# Design review: a minibinder for a Nitrospinota nucleotidyltransferase domain protein

The binder covers a mostly helical surface of its target, where nonpolar side chains lie among polar and acidic ones. The target is a polymerase beta nucleotidyltransferase domain-containing protein from unclassified Nitrospinota, and the sequence used may be a single domain of it. All structures and binding effects here come from computation, not measurement.

Target sequence: MDDIITYKLTESEKDKIISIIKSELEGREDIVFAYIYGSLVDPEMTFYRDIDIGIYAADMEKAKEWNYDIRIGIDIEKILRSEGFGIPVDIRVINISDVLYVHKVIQGRLLFTKDEDLWADFVVDVSMRYNDIAPVFNHYFNEAHLEK

Starting binder: DDDDDDDDDEERRERAEKIAAVIIVLARQAAILAKALEHYKRKGSDPKKIERVEQQLQQIIQQIAQLLDEYIELLQ

Modelled complex:
Amino acid sequence: MDDIITYKLTESEKDKIISIIKSELEGREDIVFAYIYGSLVDPEMTFYRDIDIGIYAADMEKAKEWNYDIRIGIDIEKILRSEGFGIPVDIRVINISDVLYVHKVIQGRLLFTKDEDLWADFVVDVSMRYNDIAPVFNHYFNEAHLEK
Amino acid sequence: DDDDDDDDDEERRERAEKIAAVIIVLARQAAILAKALEHYKRKGSDPKKIERVEQQLQQIIQQIAQLLDEYIELLQ
């Protein structure tokens, strides 16, 4: 914990950061839609370790390169630093990802989509695959009765 | 004595908070599906796809109602 770096952000600073990220990602031809999720969209949070972004890439073969999302994160971090923000940016490709993870991503805020058909098909598919894991929510109720 | 009462109240509060968190997730999921459904209907998508999304949405709404009933029972 002493090695954990956190960043304090006001609502105005969060809005500015989100606007910068949206503008930069939307300006790229290789990204179809993007989500911001995690702690930055949690209204109860004021301290953050990083910014979580999920992107749907236009070219899956290019997106499979091990450093594709890392390079995008670095580009965004450089822009944020020039605006006075040193907070790290974690970019992850969501085209082919674990359903539990991607369901968490789409619970966040859609920054933009350039293709509403593709976006709708994606979120419906994720939602239906996630709902096939209905035991997750049923397990919560069973644990409420049996816990300790 | 008072610690025993505090533990029971905290357990009920923790259960209620977990139920509320699940309701919030389901409500967000319903909103996502509703937006996708609106898009499909405007586009004139495959009626079978539309029906599947409508059924999923109805099931989520029923789950929310059930969870809300249990939430209310915990507050009694």

The binder is a 76-residue miniprotein that meets the target with two helices. Every edit is to the binder, and every residue numbered above 100 belongs to the target. Each variant is built from and compared with the reference, the best design so far, which is initially the starting binder.

## 1. Leu33 to Asn and Val53 to Ala

Leu33 in helix 1 rests against target Val124 and Ser127, and Val53 in helix 2 also meets Val124. The variant's predicted grip is about as tight as before, so the reference stays. Asn33 hydrogen-bonds to Ser127, Ala53 only grazes Val124, and binder Gln29 gains a hydrogen bond to His103. The new polar contacts may offset the lost packing.

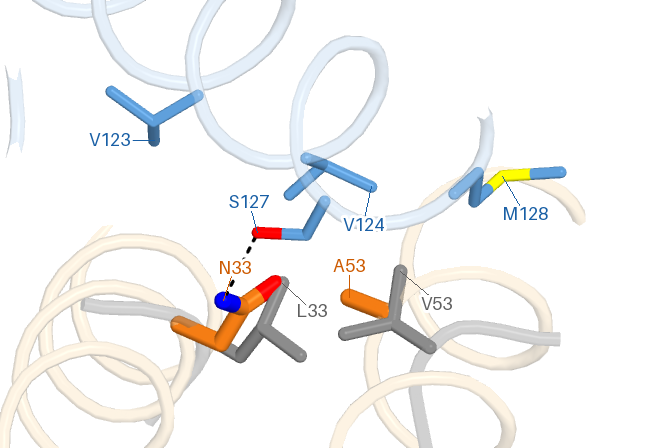
Leu33 to Asn and Val53 to Ala near target Val124 and Ser127, with old side chains gray, new ones orange and target residues blue. Here and below, any dashes link polar atoms that lie close in one sampled model; the description keeps to bonds found in a majority of the models.

## 2. Arg15 to Phe and Ala36 to Leu

In helix 1, Arg15 brushes target Tyr140 and Ala144, while Ala36 sits against Ala120. Predicted engagement falls sharply, and the edits are dropped. The binder cannot be placed reliably, so there are no new contacts to read. Two facing alanines let helices approach closely, and leucine may not fit that gap, though Phe15 could contribute.

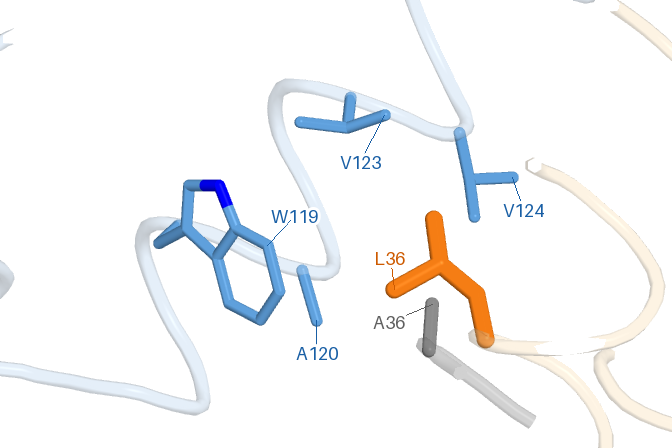
Ala36 to Leu, with target Trp119, Ala120, Val123 and Val124.

## 3. Gln56 to Lys and Leu67 to Val

In helix 2, Gln56 lies against target Met128, and Leu67 has no lasting target contact. The variant shows essentially unchanged predicted binding and is set aside. Lys56 still meets Met128, and Val67 reaches Phe141. Lysine's hydrocarbon stem can probably do the same packing job as glutamine's.

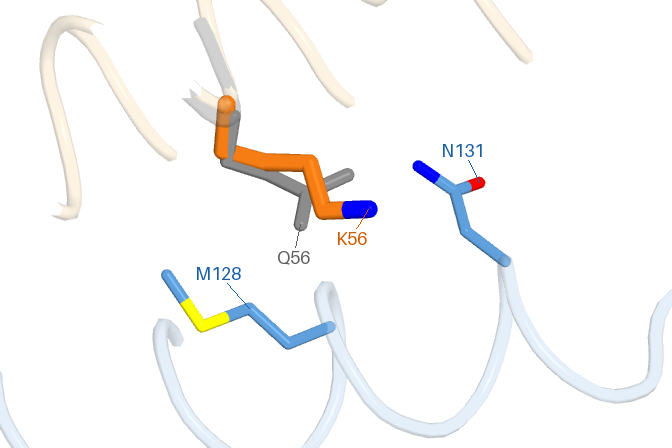
Gln56 to Lys, with target Met128 and Asn131.

## 4. Arg28 to Ser and Ile32 to Leu

Along helix 1, Arg28 leans on target Gln107, and Ile32 fits against Ile106 and Val123. The edits greatly weaken predicted binding and are not kept. Ser28 hardly reaches Gln107, while Leu32 keeps Ile106 but trades Val123 for Gln107. The cost may come from the short serine, from leucine's different branching, or from both.

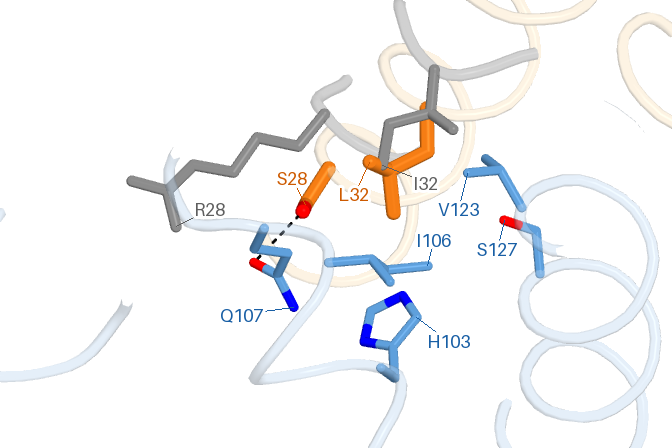
Arg28 to Ser and Ile32 to Leu, with target Ile106, Gln107 and Val123.

## 5. Ala31 to Val and Arg52 to Leu

Ala31 in helix 1 makes no consistent target contact, and Arg52 in helix 2 lies along target Met128. The edits yield a binder predicted to be roughly equivalent to the reference, which stands. Val31 stays out of the interface, and Leu52 keeps the Met128 contact, suggesting that this contact does not need a charge.

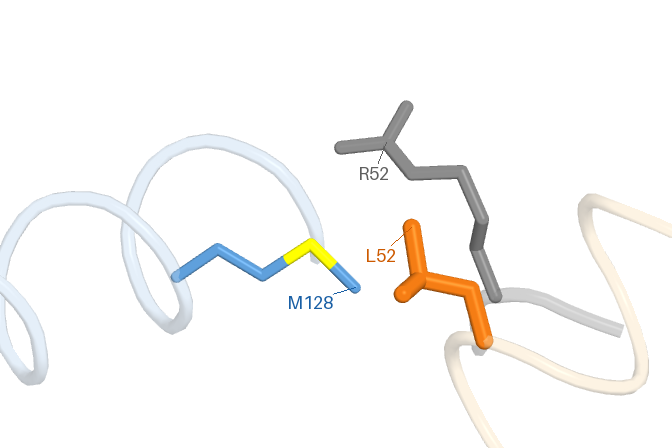
Arg52 to Leu beside target Met128.

## 6. Val22 to Glu and Glu70 to Gln

Val22 in helix 1 skims target Tyr140, and Glu70 in helix 2 skims Phe141. The modelled grip is much as before, and neither edit is kept. The binder shifts, with Glu22 just reaching Asn138, Gln70 out of regular contact, and Gln56 gaining a hydrogen bond to Ser127. The original contacts were probably too light to matter much.

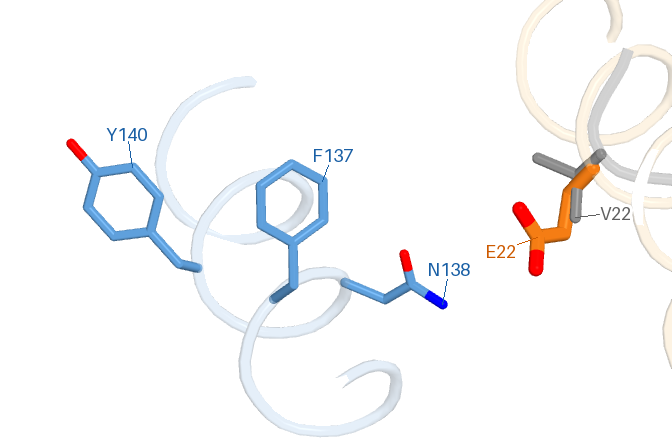
Val22 to Glu, with target Phe137, Asn138 and Tyr140.

## 7. Val25 to Ala and Arg52 to Leu

Val25 in helix 1 lightly touches target His103 and Gln107, and Arg52 rests on Met128. Computed engagement is reduced, so the reference stays. Ala25 loses touch with the target, while Leu52 again meets Met128. Because Leu52 is tolerated in variant 5, the smaller side chain at 25 is the likelier cause, although neither edit is tested alone.

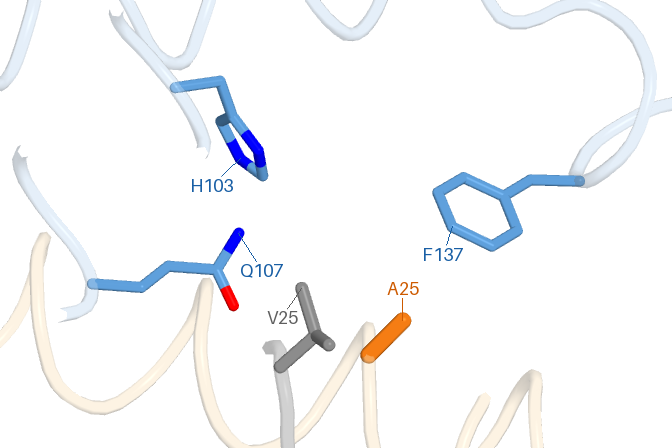
Val25 to Ala, with target His103, Gln107 and Phe137.

## 8. Tyr40 to Glu and Lys49 to Phe

Tyr40 in helix 1 covers target Ala120 and Val124, and hydrogen-bonds to the Asp121 side chain and the backbone of Ala120 and Asp121. Lys49 in helix 2 forms a salt bridge with Asp121. The variant shows far poorer predicted binding and is discarded. No dependable bound arrangement emerges. A plausible reason is that the edits remove both partners of Asp121 while bringing a repelling negative charge near it.

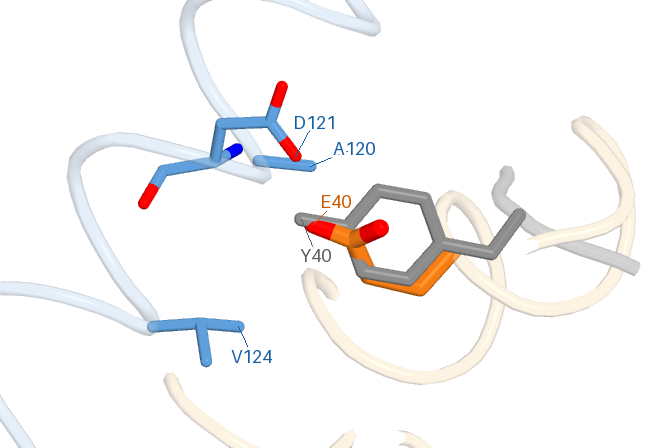
Tyr40 to Glu, with target Ala120, Asp121 and Val124.

## 9. Ile19 to Val and Ile60 to Ser

Ile19 in helix 1 presses against target Tyr140, and Ile60 in helix 2 grazes Asn131. Together the edits strengthen predicted binding, and this variant becomes the reference. Neither new residue holds a target contact, though binder Gln29 gains a hydrogen bond to His103. That bond also appears in variants 1 and 3 without a net benefit, so the contacts do not explain the gain.

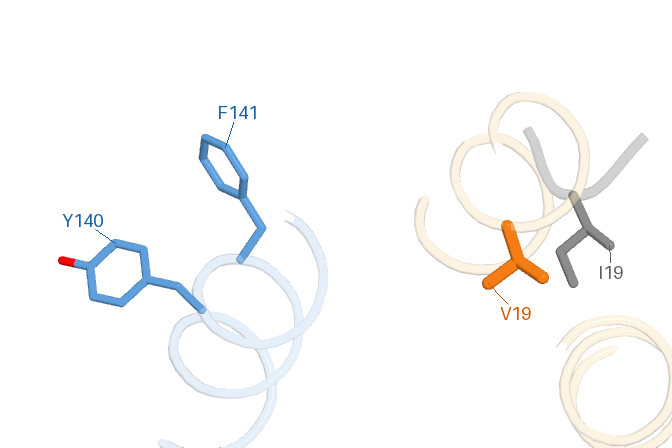
Ile19 to Val, with target Tyr140 and Phe141.

## 10. Glu11 to Thr and Arg15 to Ala

Early in helix 1, Glu11 has no regular target partner, and Arg15 now brushes target Asn142 and His145. The edits yield a binder expected to match the reference, and they are left behind. Neither Thr11 nor Ala15 engages the target, which suggests that this end of the helix contributes little.

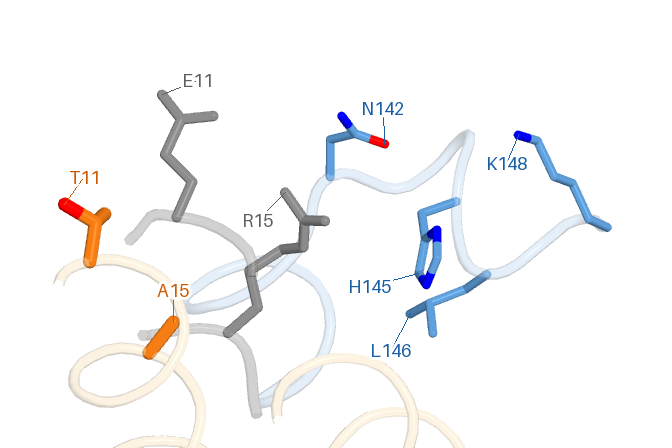
Glu11 to Thr and Arg15 to Ala, with target Asn142, His145, Leu146 and Lys148.

## 11. Val22 to Ala and Leu26 to Met

Neither of these helix 1 residues holds a persistent target contact in the reference. The predicted grip is neither appreciably tighter nor looser, so the reference stands. Ala22 remains clear of the target, and Met26 only skims Tyr130 and Asn131, probably too lightly to help.

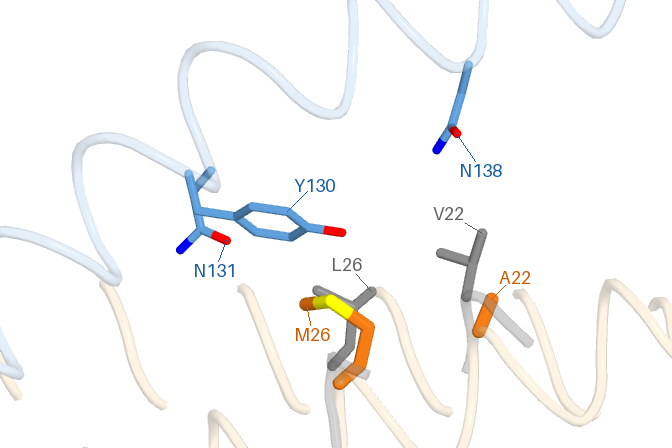
Val22 to Ala and Leu26 to Met, with target Tyr130, Asn131 and Asn138.

## 12. Lys18 to Gln and Val53 to Ala

Lys18 in helix 1 has no settled target contact, and Val53 sits against target Val124. Predicted engagement improves, and both edits pass into the new reference. Gln18 lies against His145, and Ala53 keeps Val124. Binder Val25, Leu26 and Arg52 gain packing with Gln107, Tyr130 and Val124 respectively, while Ile32 loses a contact with Gln107. The helices may be seating more closely, but the credit cannot be divided, and Ala53 brings no net gain alongside Asn33 in variant 1.

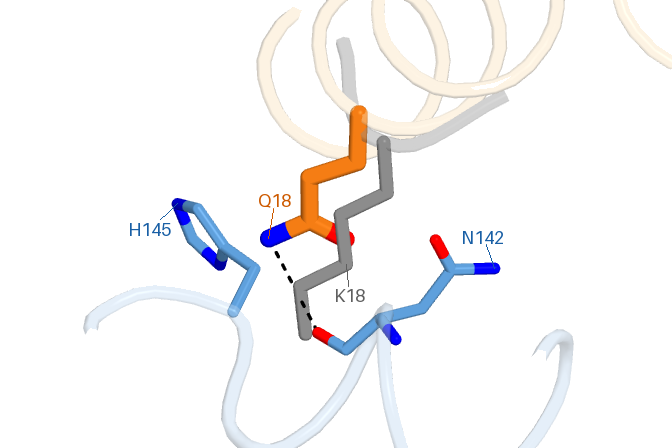
Lys18 to Gln, with target Asn142 and His145.

## 13. Val22 to Ala and Ala36 to Lys

Val22 now rests on target Phe141, and Ala36 still faces Ala120. The variant shows far poorer computed binding and is dropped. Its position on the target is uncertain. As in variant 2, a long side chain at 36 probably crowds the target helix, although shortening Val22 may also cost packing.

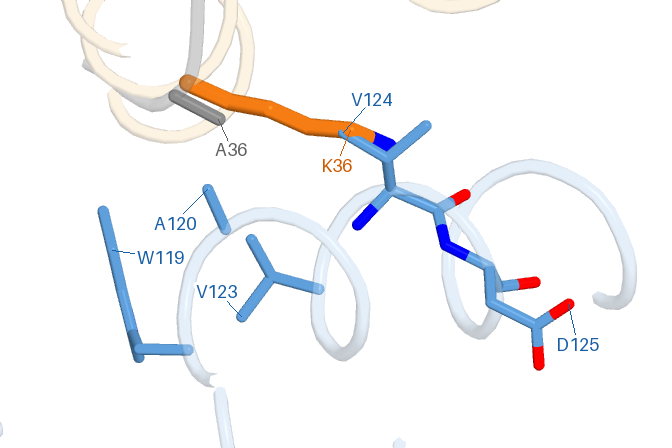
Ala36 to Lys, with the variant laid onto the earlier design's pose near target Trp119, Ala120, Val123 and Val124.

## 14. Gln56 to Val and Gln59 to Asp

In helix 2, Gln56 contacts target Met128 and hydrogen-bonds to Asn131 through both backbone and side chain. Gln59 also lies against Asn131. The edits leave predicted binding about where it is and are not adopted. Val56 meets Ser127 and Met128 and keeps the backbone bond, while Asp59 adds a hydrogen bond to Asn131, perhaps replacing the one lost at 56.

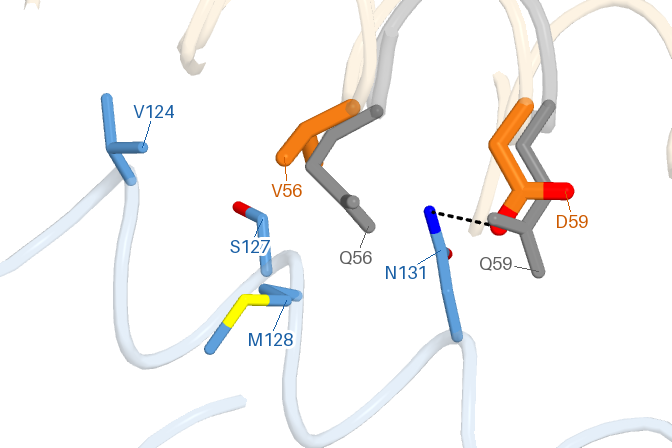
Gln56 to Val and Gln59 to Asp, with target Ser127, Met128 and Asn131.

## 15. Ile32 to Leu and Tyr40 to Met

Ile32 spans target Ile106 and Val123, while Tyr40 covers Ala120 and Val124 and hydrogen-bonds to Ala120 and Asp121. The edits yield a binder predicted to be much looser, so the reference stays. Leu32 retains only Ile106, and Met40 only its packing against Ala120. Methionine lacks tyrosine's ring and hydroxyl, and leucine misses Val123 as it does in variant 4, so either edit could be responsible.

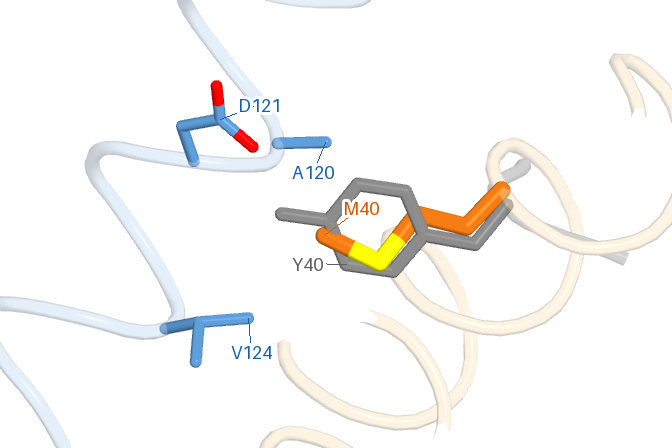
Tyr40 to Met, with target Ala120, Asp121 and Val124.

## 16. Ala36 to Val and Ala53 to Glu

Ala36 sits against target Ala120, and Ala53 against Val124. The predicted grip is far looser than before, and both edits are discarded. No trustworthy complex is obtained. Even valine may be too bulky at 36, and a charged glutamate is likely a poor neighbour for nonpolar Val124.

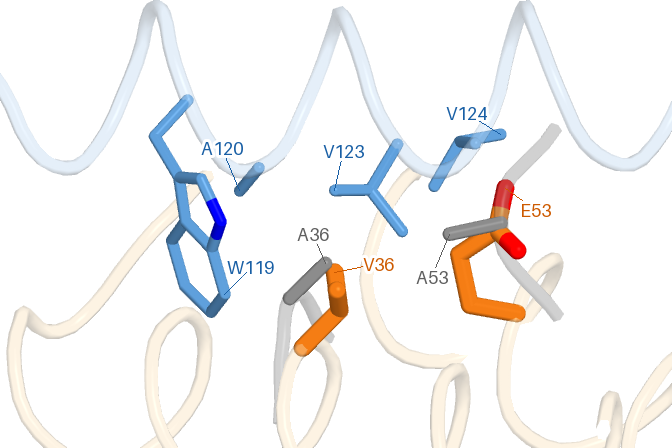
Ala36 to Val and Ala53 to Glu, with target Trp119, Ala120, Val123 and Val124.

## 17. Gln29 to Tyr and Gln56 to Ser

Gln29 in helix 1 hydrogen-bonds to target His103 and Asn131 and lies against His103 and Ser127. Gln56 touches Met128 and bonds to Asn131. Modelled engagement is greatly reduced, so the reference stands. Tyr29 contacts His103, Ile106, Ser127 and Tyr130 without glutamine's hydrogen bonds, while Ser56 keeps its bonds but leaves Met128. The ring's added packing apparently fails to repay the losses at one or both positions.

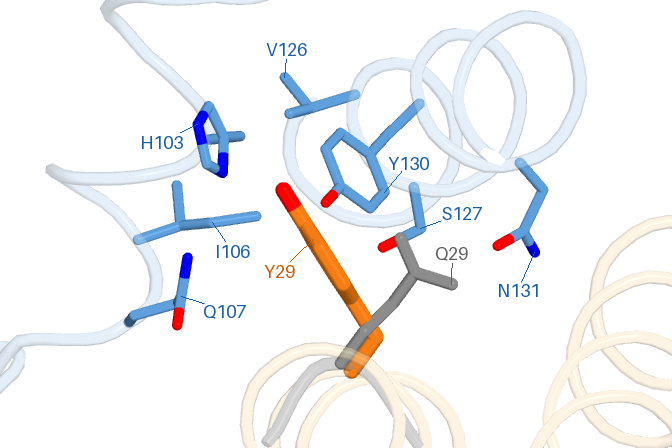
Gln29 to Tyr, with target His103, Ile106, Ser127, Tyr130 and Asn131.

## 18. Arg28 to Ile and Ser60 to Leu

Arg28 lies along target Gln107, and Ser60 just reaches Asn131. The variant shows poorer predicted binding and is not kept. Ile28 still meets Gln107, and Leu60 has no stable contact. Elsewhere, binder Gln29 loses its hydrogen bond to Asn131, and Leu26 and Arg52 come away from Tyr130 and Val124. Restoring bulk at 60 may disturb the seating, which would fit variant 9, but losing Arg28 could matter too, which would fit variant 4.

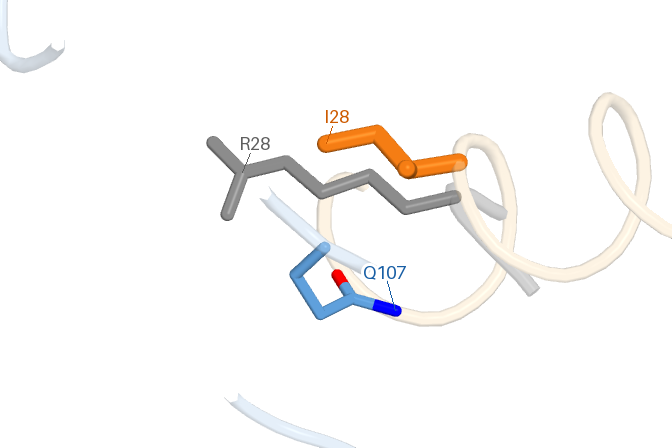
Arg28 to Ile beside target Gln107.

## The best design

Variant 12 is the best overall, with far better predicted binding than the starting design and a confidently modelled interface. It carries Ile19 to Val and Ile60 to Ser from variant 9, plus Lys18 to Gln and Val53 to Ala.

Final sequence: DDDDDDDDDEERRERAEQVAAVIIVLARQAAILAKALEHYKRKGSDPKKIERAEQQLQQSIQQIAQLLDEYIELLQ

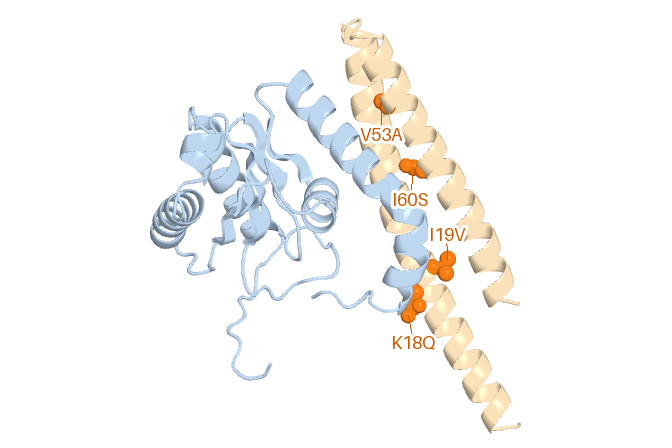
The final complex, with the target pale blue, the binder pale orange and the side chains that differ from the start as orange spheres.

## What this target wants from a binder

The predictions favor a closely fitting helix 1, though the paired edits make each position's role an inference. Binder Gln29 offers an amide to target His103 and Asn131, Ile32 spans nonpolar Ile106 and Val123, and small Ala36 leaves room for Ala120. Tyr40 combines ring packing with hydrogen bonds around Asp121. Val25 and Arg28 appear to add support at Gln107. At the target's acidic edge, binder His39 and Lys43 pair with Asp117, and Lys49 with Asp121, but their separate value is untested.

Helix 2 looks more permissive. Binder positions 52 and 56 accept charged or nonpolar side chains that keep contact with target Met128. The favored combination has small residues at 53 and 60, together with Gln18 and Val19 in helix 1.

The predictions argue against enlarging binder Ala36, swapping Ile32 for leucine, or giving up the hydrogen bonds of Gln29 and Tyr40. They also suggest caution about trimming Val25, replacing Arg28, restoring bulk at 60, or putting acidic side chains against target Asp121 and Val124.